Biochemist: The target is a RelE/ParE family toxin from a type II toxin-antitoxin system of the Terrabacteria group: MYEIIFYDTADGKCPVQDFLDSLDSKFLAKTLRTIDLLETNGPLLREPYSKPLENGIFELRTKHGSDINRVFYFFIIGQKIILTNGIIKKTNKTPKSAIDLAKKYKTDYEWRHRNEQL

The starting binder is a nanobody, numbered sequentially rather than by an antibody scheme: QVQLQESGGGLVQPGGSLRLSCAASGLTAIYYPMSWYRQAPGKERELVATTSHRGDVQQYADSVKGRFTISRDNAKNTVSLQMNSLKPEDTAVYYCNLLALLRGGVYDYWGQGTQVTVSS

Backbone model:
Amino acid sequence: MYEIIFYDTADGKCPVQDFLDSLDSKFLAKTLRTIDLLETNGPLLREPYSKPLENGIFELRTKHGSDINRVFYFFIIGQKIILTNGIIKKTNKTPKSAIDLAKKYKTDYEWRHRNEQL
Amino acid sequence: QVQLQESGGGLVQPGGSLRLSCAASGLTAIYYPMSWYRQAPGKERELVATTSHRGDVQQYADSVKGRFTISRDNAKNTVSLQMNSLKPEDTAVYYCNLLALLRGGVYDYWGQGTQVTVSS
Repeated sequence: MYEIIFYDTADGKCPVQDFLDSLDSKFLAKTLRTIDLLETNGPLLREPYSKPLENGIFELRTKHGSDINRVFYFFIIGQKIILTNGIIKKTNKTPKSAIDLAKKYKTDYEWRHRNEQL
Repeated sequence: QVQLQESGGGLVQPGGSLRLSCAASGLTAIYYPMSWYRQAPGKERELVATTSHRGDVQQYADSVKGRFTISRDNAKNTVSLQMNSLKPEDTAVYYCNLLALLRGGVYDYWGQGTQVTVSS
């Protein structure tokens, strides 16, 4: 079992929490259950729920009707999973801007926590 | 064990006010919005108000906007519903709801409900 952690920006914003707060209640419930699958399965989670992207970034996918949301994440040492940001798209193609943002957040997290891996 | 306990229901005249409170105990969660629902006799349970995990975003049913205010106190794990300008149509059992992402699972918790009756 892995530990789910929401990434916080240096100024205290939480992009994943803001994203979850934007979802209607049924979509939110389904998204939380998909996050629970990630917590349980960790790196074993596969399509249709998880897809590797680039630079160690993964996308977690939740479908509700014709809508698909994606929550981006990466692994760190100690069986921990950091969720960075989320988006809703009706297409299968993940926007480059969302992936670039996840990479930026991963770099920020790794730099700010570089002294905690003891 | 997570438990939700509502209080503050009762009988009130039209135009009056009540404040409902819901206390959550036994909870440590990664993410949990809190909501009030209500169910009138012969009707389906309906969402009344929701507040975000941090309490900075609120949503209301159209029928209660401007009259009801949801707030939460995360230090006490409580959510409140201030109900003003009450109407007979607001008569219902009011339920506290919490959907929580915990370590080890997602759980949907409900209180036992508190009766609100608006009549002359």

Where does it sit?

Structural biologist: Across a largely helical face, with target Phe6, Leu28, Leu32 and Ile35 forming a hydrophobic patch flanked by Gln17 and several acidic residues. All structures and binding changes here are computed, not measured. Each variant alters the binder and is compared with the template, the best design so far.

Biochemist: In CDR1 and CDR2, Pro33 grazes target Leu28 and Asp56 lies near target Asp21. Will proline 33 to valine with aspartate 56 to serine strengthen binding?

Structural biologist: Yes, the prediction is stronger, and this becomes the template. Val33 packs against Leu28, while Ser56 removes a like-charge pairing. Either could explain the gain.

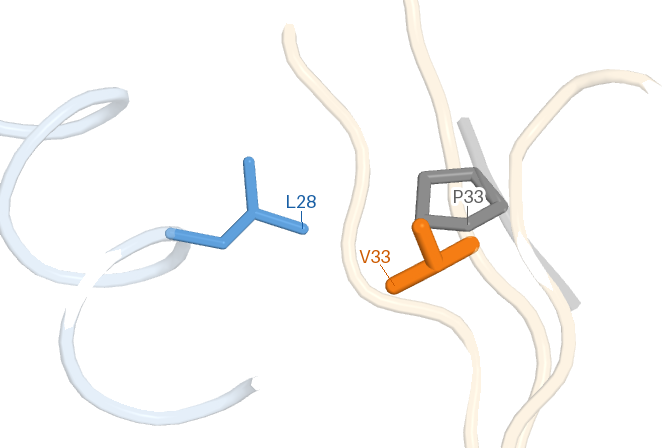
Proline 33 to valine beside target Leu28, with the old side chain gray, the new orange and target residues blue. Throughout, dashed lines are the polar contacts of just the one model drawn; a bond that most other predictions lack is treated as absent in the text.

Biochemist: Tyr31 contacts target Phe6, Gln17, Leu20, Leu28 and Leu32 and hydrogen-bonds to Asp21; Leu102, in CDR3, brushes target Glu39. Does tyrosine 31 to serine with leucine 102 to tyrosine improve binding?

Structural biologist: No, predicted binding is far worse, with no reliable placement. Serine probably cannot fill the ring's space, though Tyr102 may contribute.

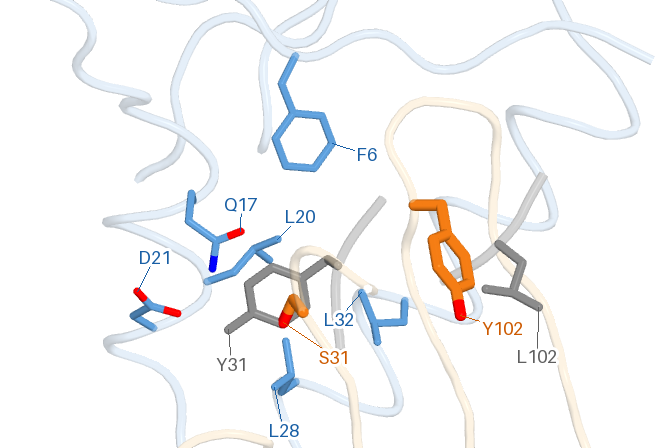
Tyrosine 31 to serine and leucine 102 to tyrosine, with target Phe6, Asp21 and Leu32.

Biochemist: In CDR2, Ser52 rests against target Asp21 and His53 against Gln17. How do you rate serine 52 to aspartate with histidine 53 to asparagine?

Structural biologist: It hurts badly in the model, which finds no convincing pose. A carboxylate beside Asp21 would plausibly be repelled.

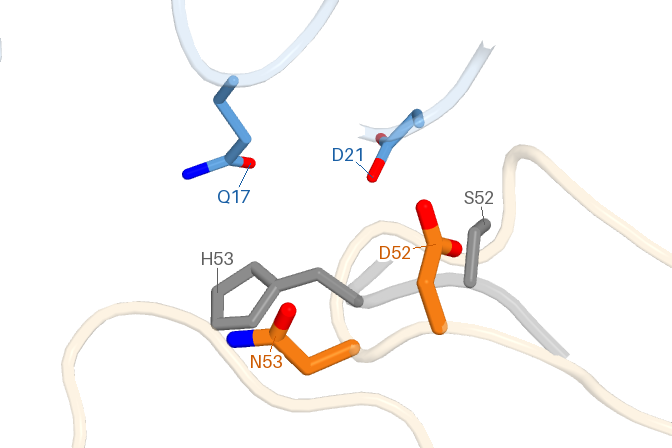
Serine 52 to aspartate and histidine 53 to asparagine, overlaid on the template's pose near target Gln17 and Asp21.

Biochemist: Good or bad: histidine 53 to asparagine alone, at that Gln17 contact?

Structural biologist: Good, by prediction, and it is the new template. Asn53 hydrogen-bonds to target Gln17, and binder Ser52 now bonds to both Gln17 and Asp21. The smaller amide seems to suit this polar edge, implicating Asp52 in the previous loss.

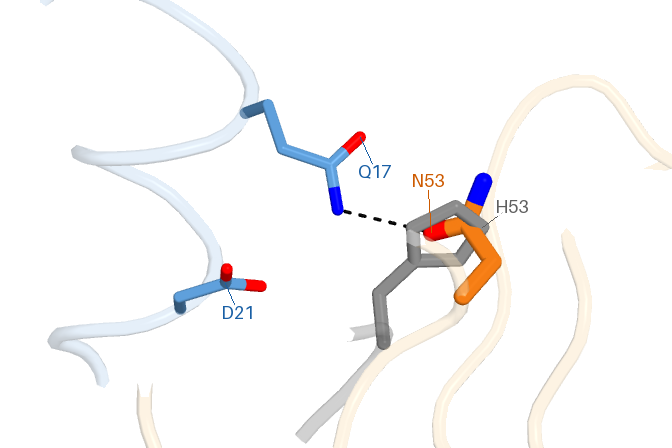
Histidine 53 to asparagine, with target Gln17 and Asp21.

Biochemist: Besides Tyr31 on the patch, Leu99 touches target Leu28, Ala29 and Leu32, Leu101 touches Leu32 and Ile35, and Gly104's backbone bonds to Glu39. Will tyrosine 31 to threonine, leucine 99 to valine, leucine 101 to isoleucine and glycine 104 to lysine tighten binding?

Structural biologist: No, it is expected to be far weaker, without a dependable pose. Shrinking positions 31 and 99 probably strips away hydrophobic packing, but no replacement is isolated.

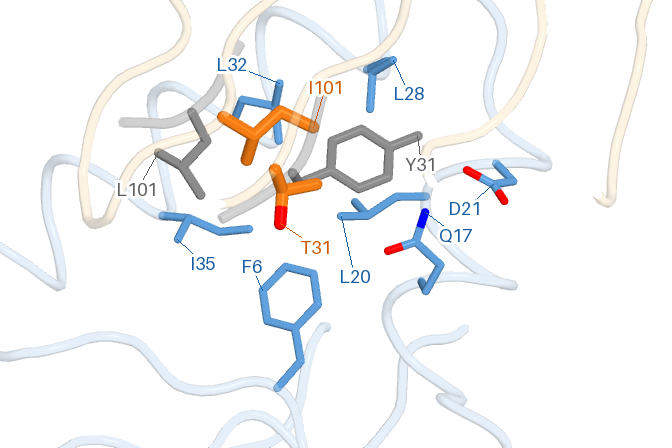
Tyrosine 31 to threonine and leucine 101 to isoleucine, overlaid on the template's pose near target Phe6, Leu32 and Ile35.

Biochemist: Ser52 bonds to target Gln17 and Asp21; Tyr107 has no lasting contact. Does serine 52 to asparagine with tyrosine 107 to asparagine make it stick better?

Structural biologist: No, modelled binding is worse. Asn52 keeps the Asp21 bond but loses Gln17, and Asn107 makes no steady contact either. Serine may simply fit that gap better.

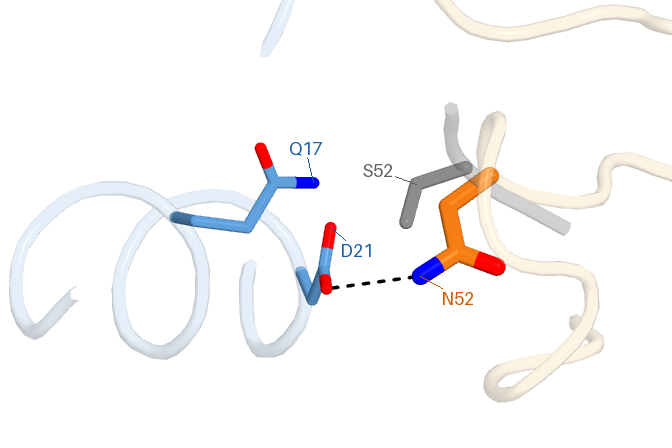
Serine 52 to asparagine, with target Gln17 and Asp21.

Biochemist: Leu101 lies against target Leu32 and Ile35, and Gly105's backbone bonds to Asp36. How do leucine 101 to tyrosine and glycine 105 to tyrosine rate?

Structural biologist: They hurt greatly in the prediction. Tyr101 trades Ile35 for Leu28, and Tyr105 loses the Asp36 bond. Two rings may be too bulky for this loop.

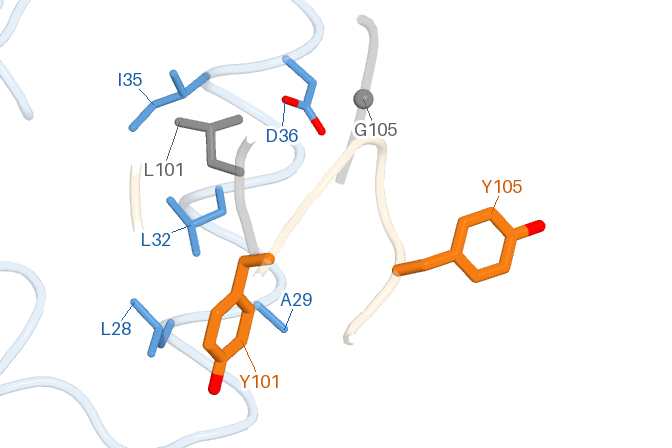
Leucine 101 to tyrosine and glycine 105 to tyrosine, with target Leu28, Ile35 and Asp36.

Biochemist: Ile30 contacts target Phe6, Ser52 and Asn53 bond at the polar edge, and Leu102 skims Glu39. Good or bad: isoleucine 30 to arginine, serine 52 to aspartate, asparagine 53 to serine and leucine 102 to glycine?

Structural biologist: Very bad, as computed, with no trustworthy pose. Asp52 is again a suspect, as is a charge beside Phe6.

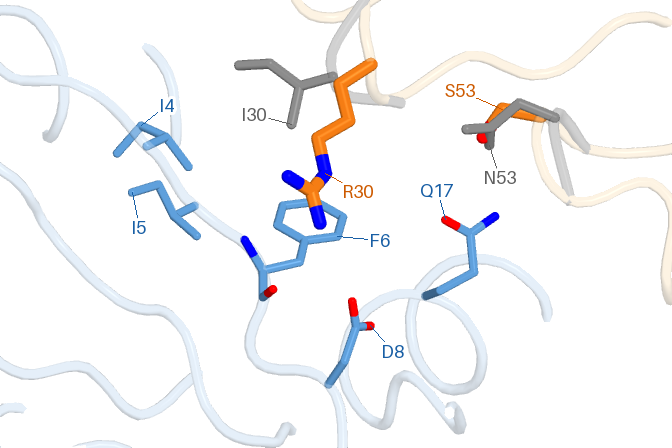
Isoleucine 30 to arginine and asparagine 53 to serine, overlaid on the template's pose near target Phe6 and Gln17.

Biochemist: Gln58 and Tyr107 lack steady contacts, Leu102 skims target Glu39, and Val106 touches Leu32 and Arg33. Will glutamine 58 to isoleucine, leucine 102 to glycine, valine 106 to isoleucine and tyrosine 107 to asparagine bind more strongly?

Structural biologist: Yes, in the model, and all four enter the template. Ile58 packs against target Asp21, Asp24 and Leu28, and Ile106 extends to Asp36. Positions 102 and 107 gain no contacts, so the added packing is the likelier cause.

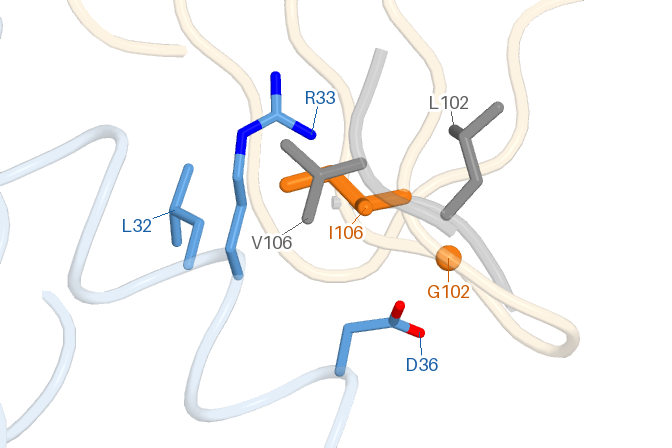
Valine 106 to isoleucine and leucine 102 to glycine, with target Leu32, Arg33 and Asp36.

Biochemist: Ser56 now bonds to target Asp21, and Ile106 covers Leu32, Arg33 and Asp36. Does serine 56 to alanine with isoleucine 106 to leucine improve things?

Structural biologist: Yes, predicted binding improves, and both are carried forward. Ala56 still touches Asp21, so that hydrogen bond seems dispensable. Leu106 keeps its packing and adds a backbone bond to Asp36, perhaps seating the loop better.

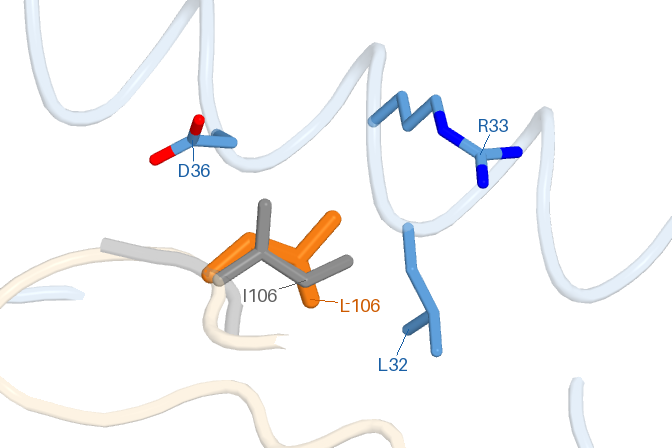
Isoleucine 106 to leucine, with target Leu32, Arg33 and Asp36.

Biochemist: Tyr31 still spans the patch, Arg103 touches target Glu3, and Gly102 and Gly104 graze Glu39. Rate tyrosine 31 to aspartate, glycine 102 to histidine, arginine 103 to proline and glycine 104 to aspartate.

Structural biologist: They hurt severely in the calculation, leaving the pose uncertain. Both aspartates would lie near target acids, and every variant lacking Tyr31 has fared this way, though always with other replacements.

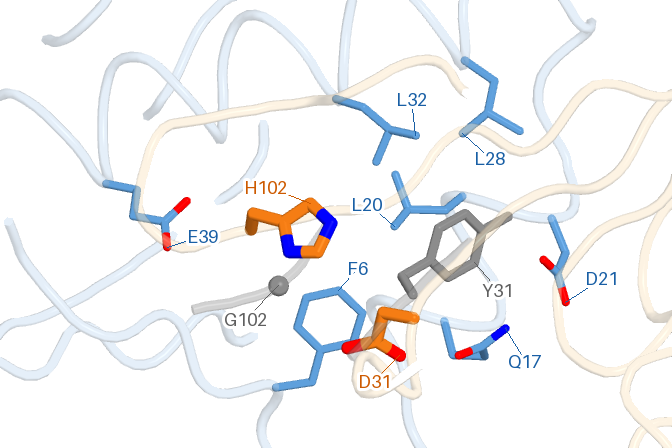
Tyrosine 31 to aspartate and glycine 102 to histidine, overlaid on the template's pose near target Phe6, Asp21 and Glu39.

Biochemist: Ile58 sits against target Asp21, Asp24 and Leu28. Good or bad: isoleucine 58 to threonine?

Structural biologist: Bad, the model says. Thr58 holds no steady contact, suggesting that isoleucine's longer nonpolar reach matters.

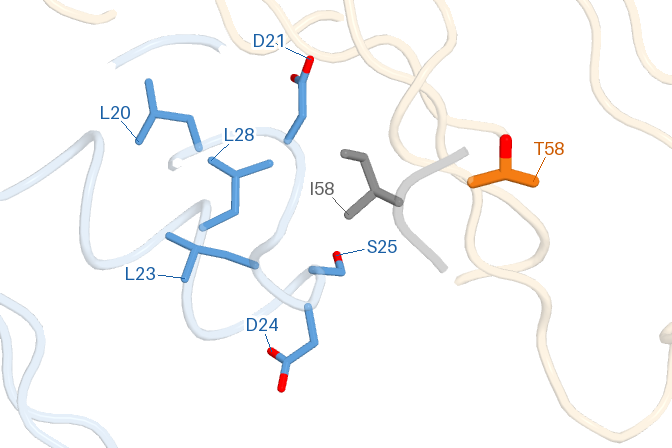
Isoleucine 58 to threonine, with target Asp21, Asp24 and Leu28.

Biochemist: From those same contacts, will isoleucine 58 to tyrosine strengthen binding, together with glycine 102 to lysine at the fringe by target Glu39?

Structural biologist: No, the prediction is much weaker. Tyr58 keeps Asp21 and Leu28 but loses Asp24, and Lys102 forms no salt bridge. The ring may fit poorly, or the loop may need glycine's flexibility.

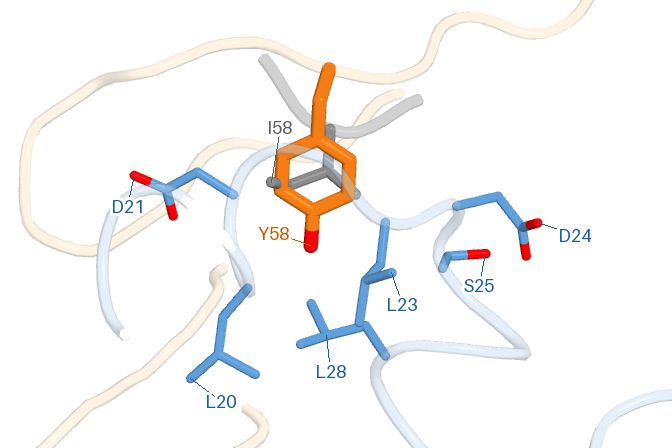
Isoleucine 58 to tyrosine, with target Asp21, Asp24 and Leu28.

Biochemist: Ile30 now covers target Ile4 and Phe6, while Gly102 hardly meets Glu39. Does isoleucine 30 to alanine with glycine 102 to valine improve binding?

Structural biologist: No, computed binding is far worse. Ala30 only brushes Phe6 and Gln17, and Val102 stays peripheral. Lost hydrophobic cover is plausible, but glycine is gone too.

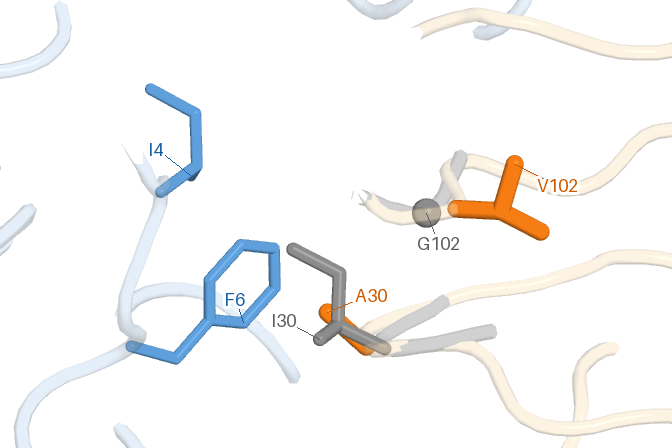
Isoleucine 30 to alanine and glycine 102 to valine, with target Ile4 and Phe6.

Biochemist: Arg54 touches target Gln17 and forms salt bridges with Asp18 and Asp21; Ile58 contacts Asp21, Asp24 and Leu28. Rate arginine 54 to leucine with isoleucine 58 to phenylalanine.

Structural biologist: They are predicted to hurt greatly. Leu54 keeps only Gln17, and Phe58 swaps Asp24 for Ser25. Losing the positive charge probably matters, though the ring may share responsibility.

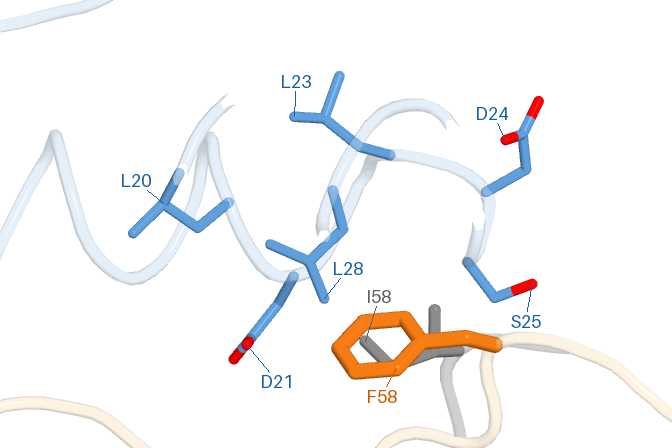
Isoleucine 58 to phenylalanine, with target Asp21, Asp24, Ser25 and Leu28.

Biochemist: Leu101 rests on target Ile35. Good or bad: leucine 101 to isoleucine?

Structural biologist: Neither, by prediction, so the template stays. Ile101 keeps Ile35 and adds Asp36, while binder Val33 slips off Leu28. Either aliphatic shape apparently serves.

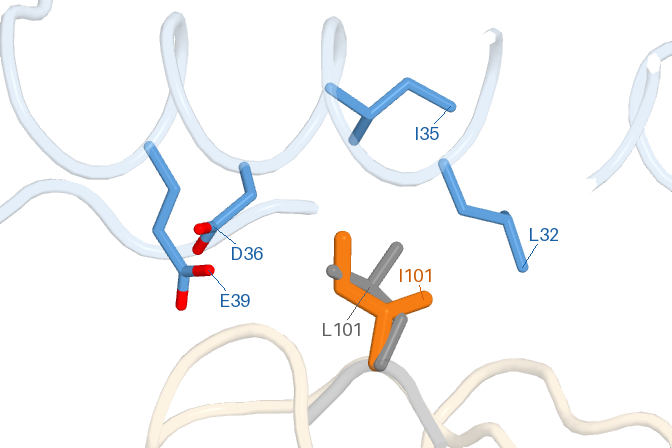
Leucine 101 to isoleucine, with target Ile35 and Asp36.

Biochemist: Leu101 meets target Ile35, and Leu106 covers Leu32, Arg33 and Asp36. Will leucine 101 to glycine with leucine 106 to serine engage the target more strongly?

Structural biologist: No, far less strongly in the model, and the binder shifts. Gly101 loses Ile35, and Ser106 keeps the backbone bond but packs only against Leu32 and Arg33. That bond seems unable to compensate for the missing nonpolar bulk.

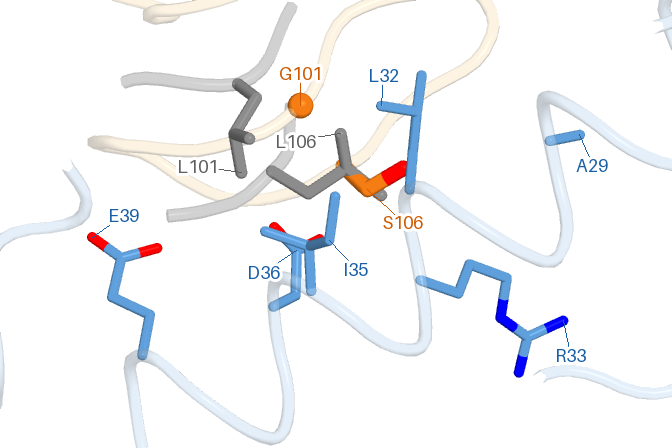
Leucine 101 to glycine and leucine 106 to serine, with target Leu32, Ile35 and Asp36.

Biochemist: Asn53 bonds to target Gln17, Gln59 to Ser25's backbone and Leu106 to Asp36, while Gly104 skims Glu39. Do asparagine 53 to histidine, glutamine 59 to tyrosine, glycine 104 to tyrosine and leucine 106 to histidine improve binding?

Structural biologist: No, expected binding is far worse. All three bonds disappear, His106 loses steady contact, and Tyr104 merely grazes target Met1 and Glu39. Reversing the helpful replacement at 53 probably explains part of it.

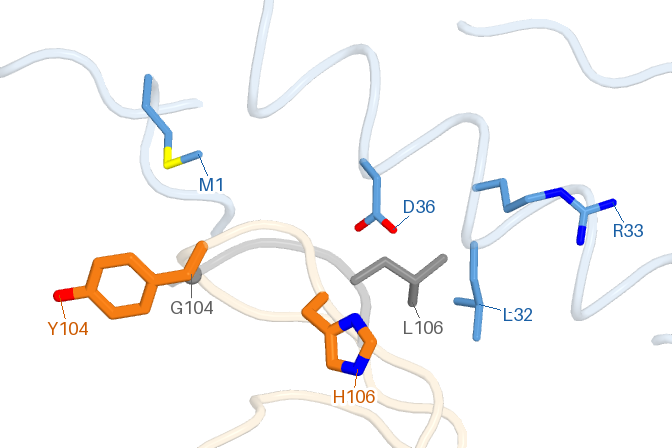
Leucine 106 to histidine and glycine 104 to tyrosine, with target Met1, Leu32, Arg33 and Asp36.

Biochemist: Which design is best overall?

Structural biologist: The template carrying Val33, Asn53, Ala56, Ile58, Gly102, Leu106 and Asn107. It has a confidently modelled interface and is predicted to bind far better than the start: QVQLQESGGGLVQPGGSLRLSCAASGLTAIYYVMSWYRQAPGKERELVATTSNRGAVIQYADSVKGRFTISRDNAKNTVSLQMNSLKPEDTAVYYCNLLALGRGGLNDYWGQGTQVTVSS

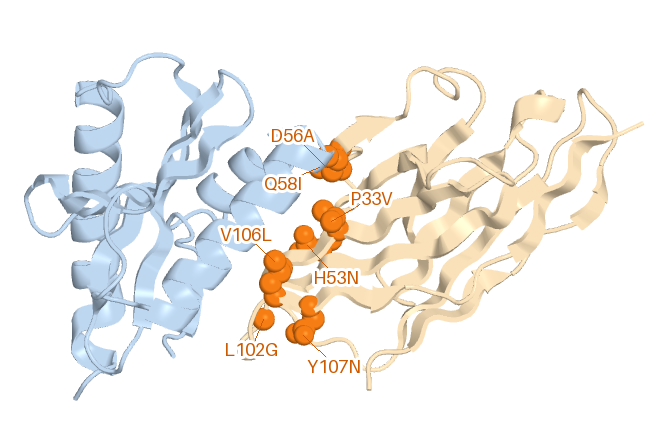
The final complex, target pale blue and binder pale orange, with side chains that differ from the start as orange spheres.

Biochemist: So what does this target want?

Structural biologist: The predictions favor covering its hydrophobic patch with binder Tyr31 and aliphatic side chains: Ile30 on target Ile4 and Phe6, Val33 and Ile58 on Leu28, Leu99 and Leu106 on Leu32, and leucine or isoleucine at 101 on Ile35. At the polar edge they favor Ser52 bonding to target Asp21, Asn53 to Gln17, Arg54 pairing with Asp18 and Asp21, and a small neutral residue at 56. They disfavor acids near Asp21, shrinking the hydrophobic contacts, and new rings at 58 or in CDR3, although most of that evidence comes from combined replacements.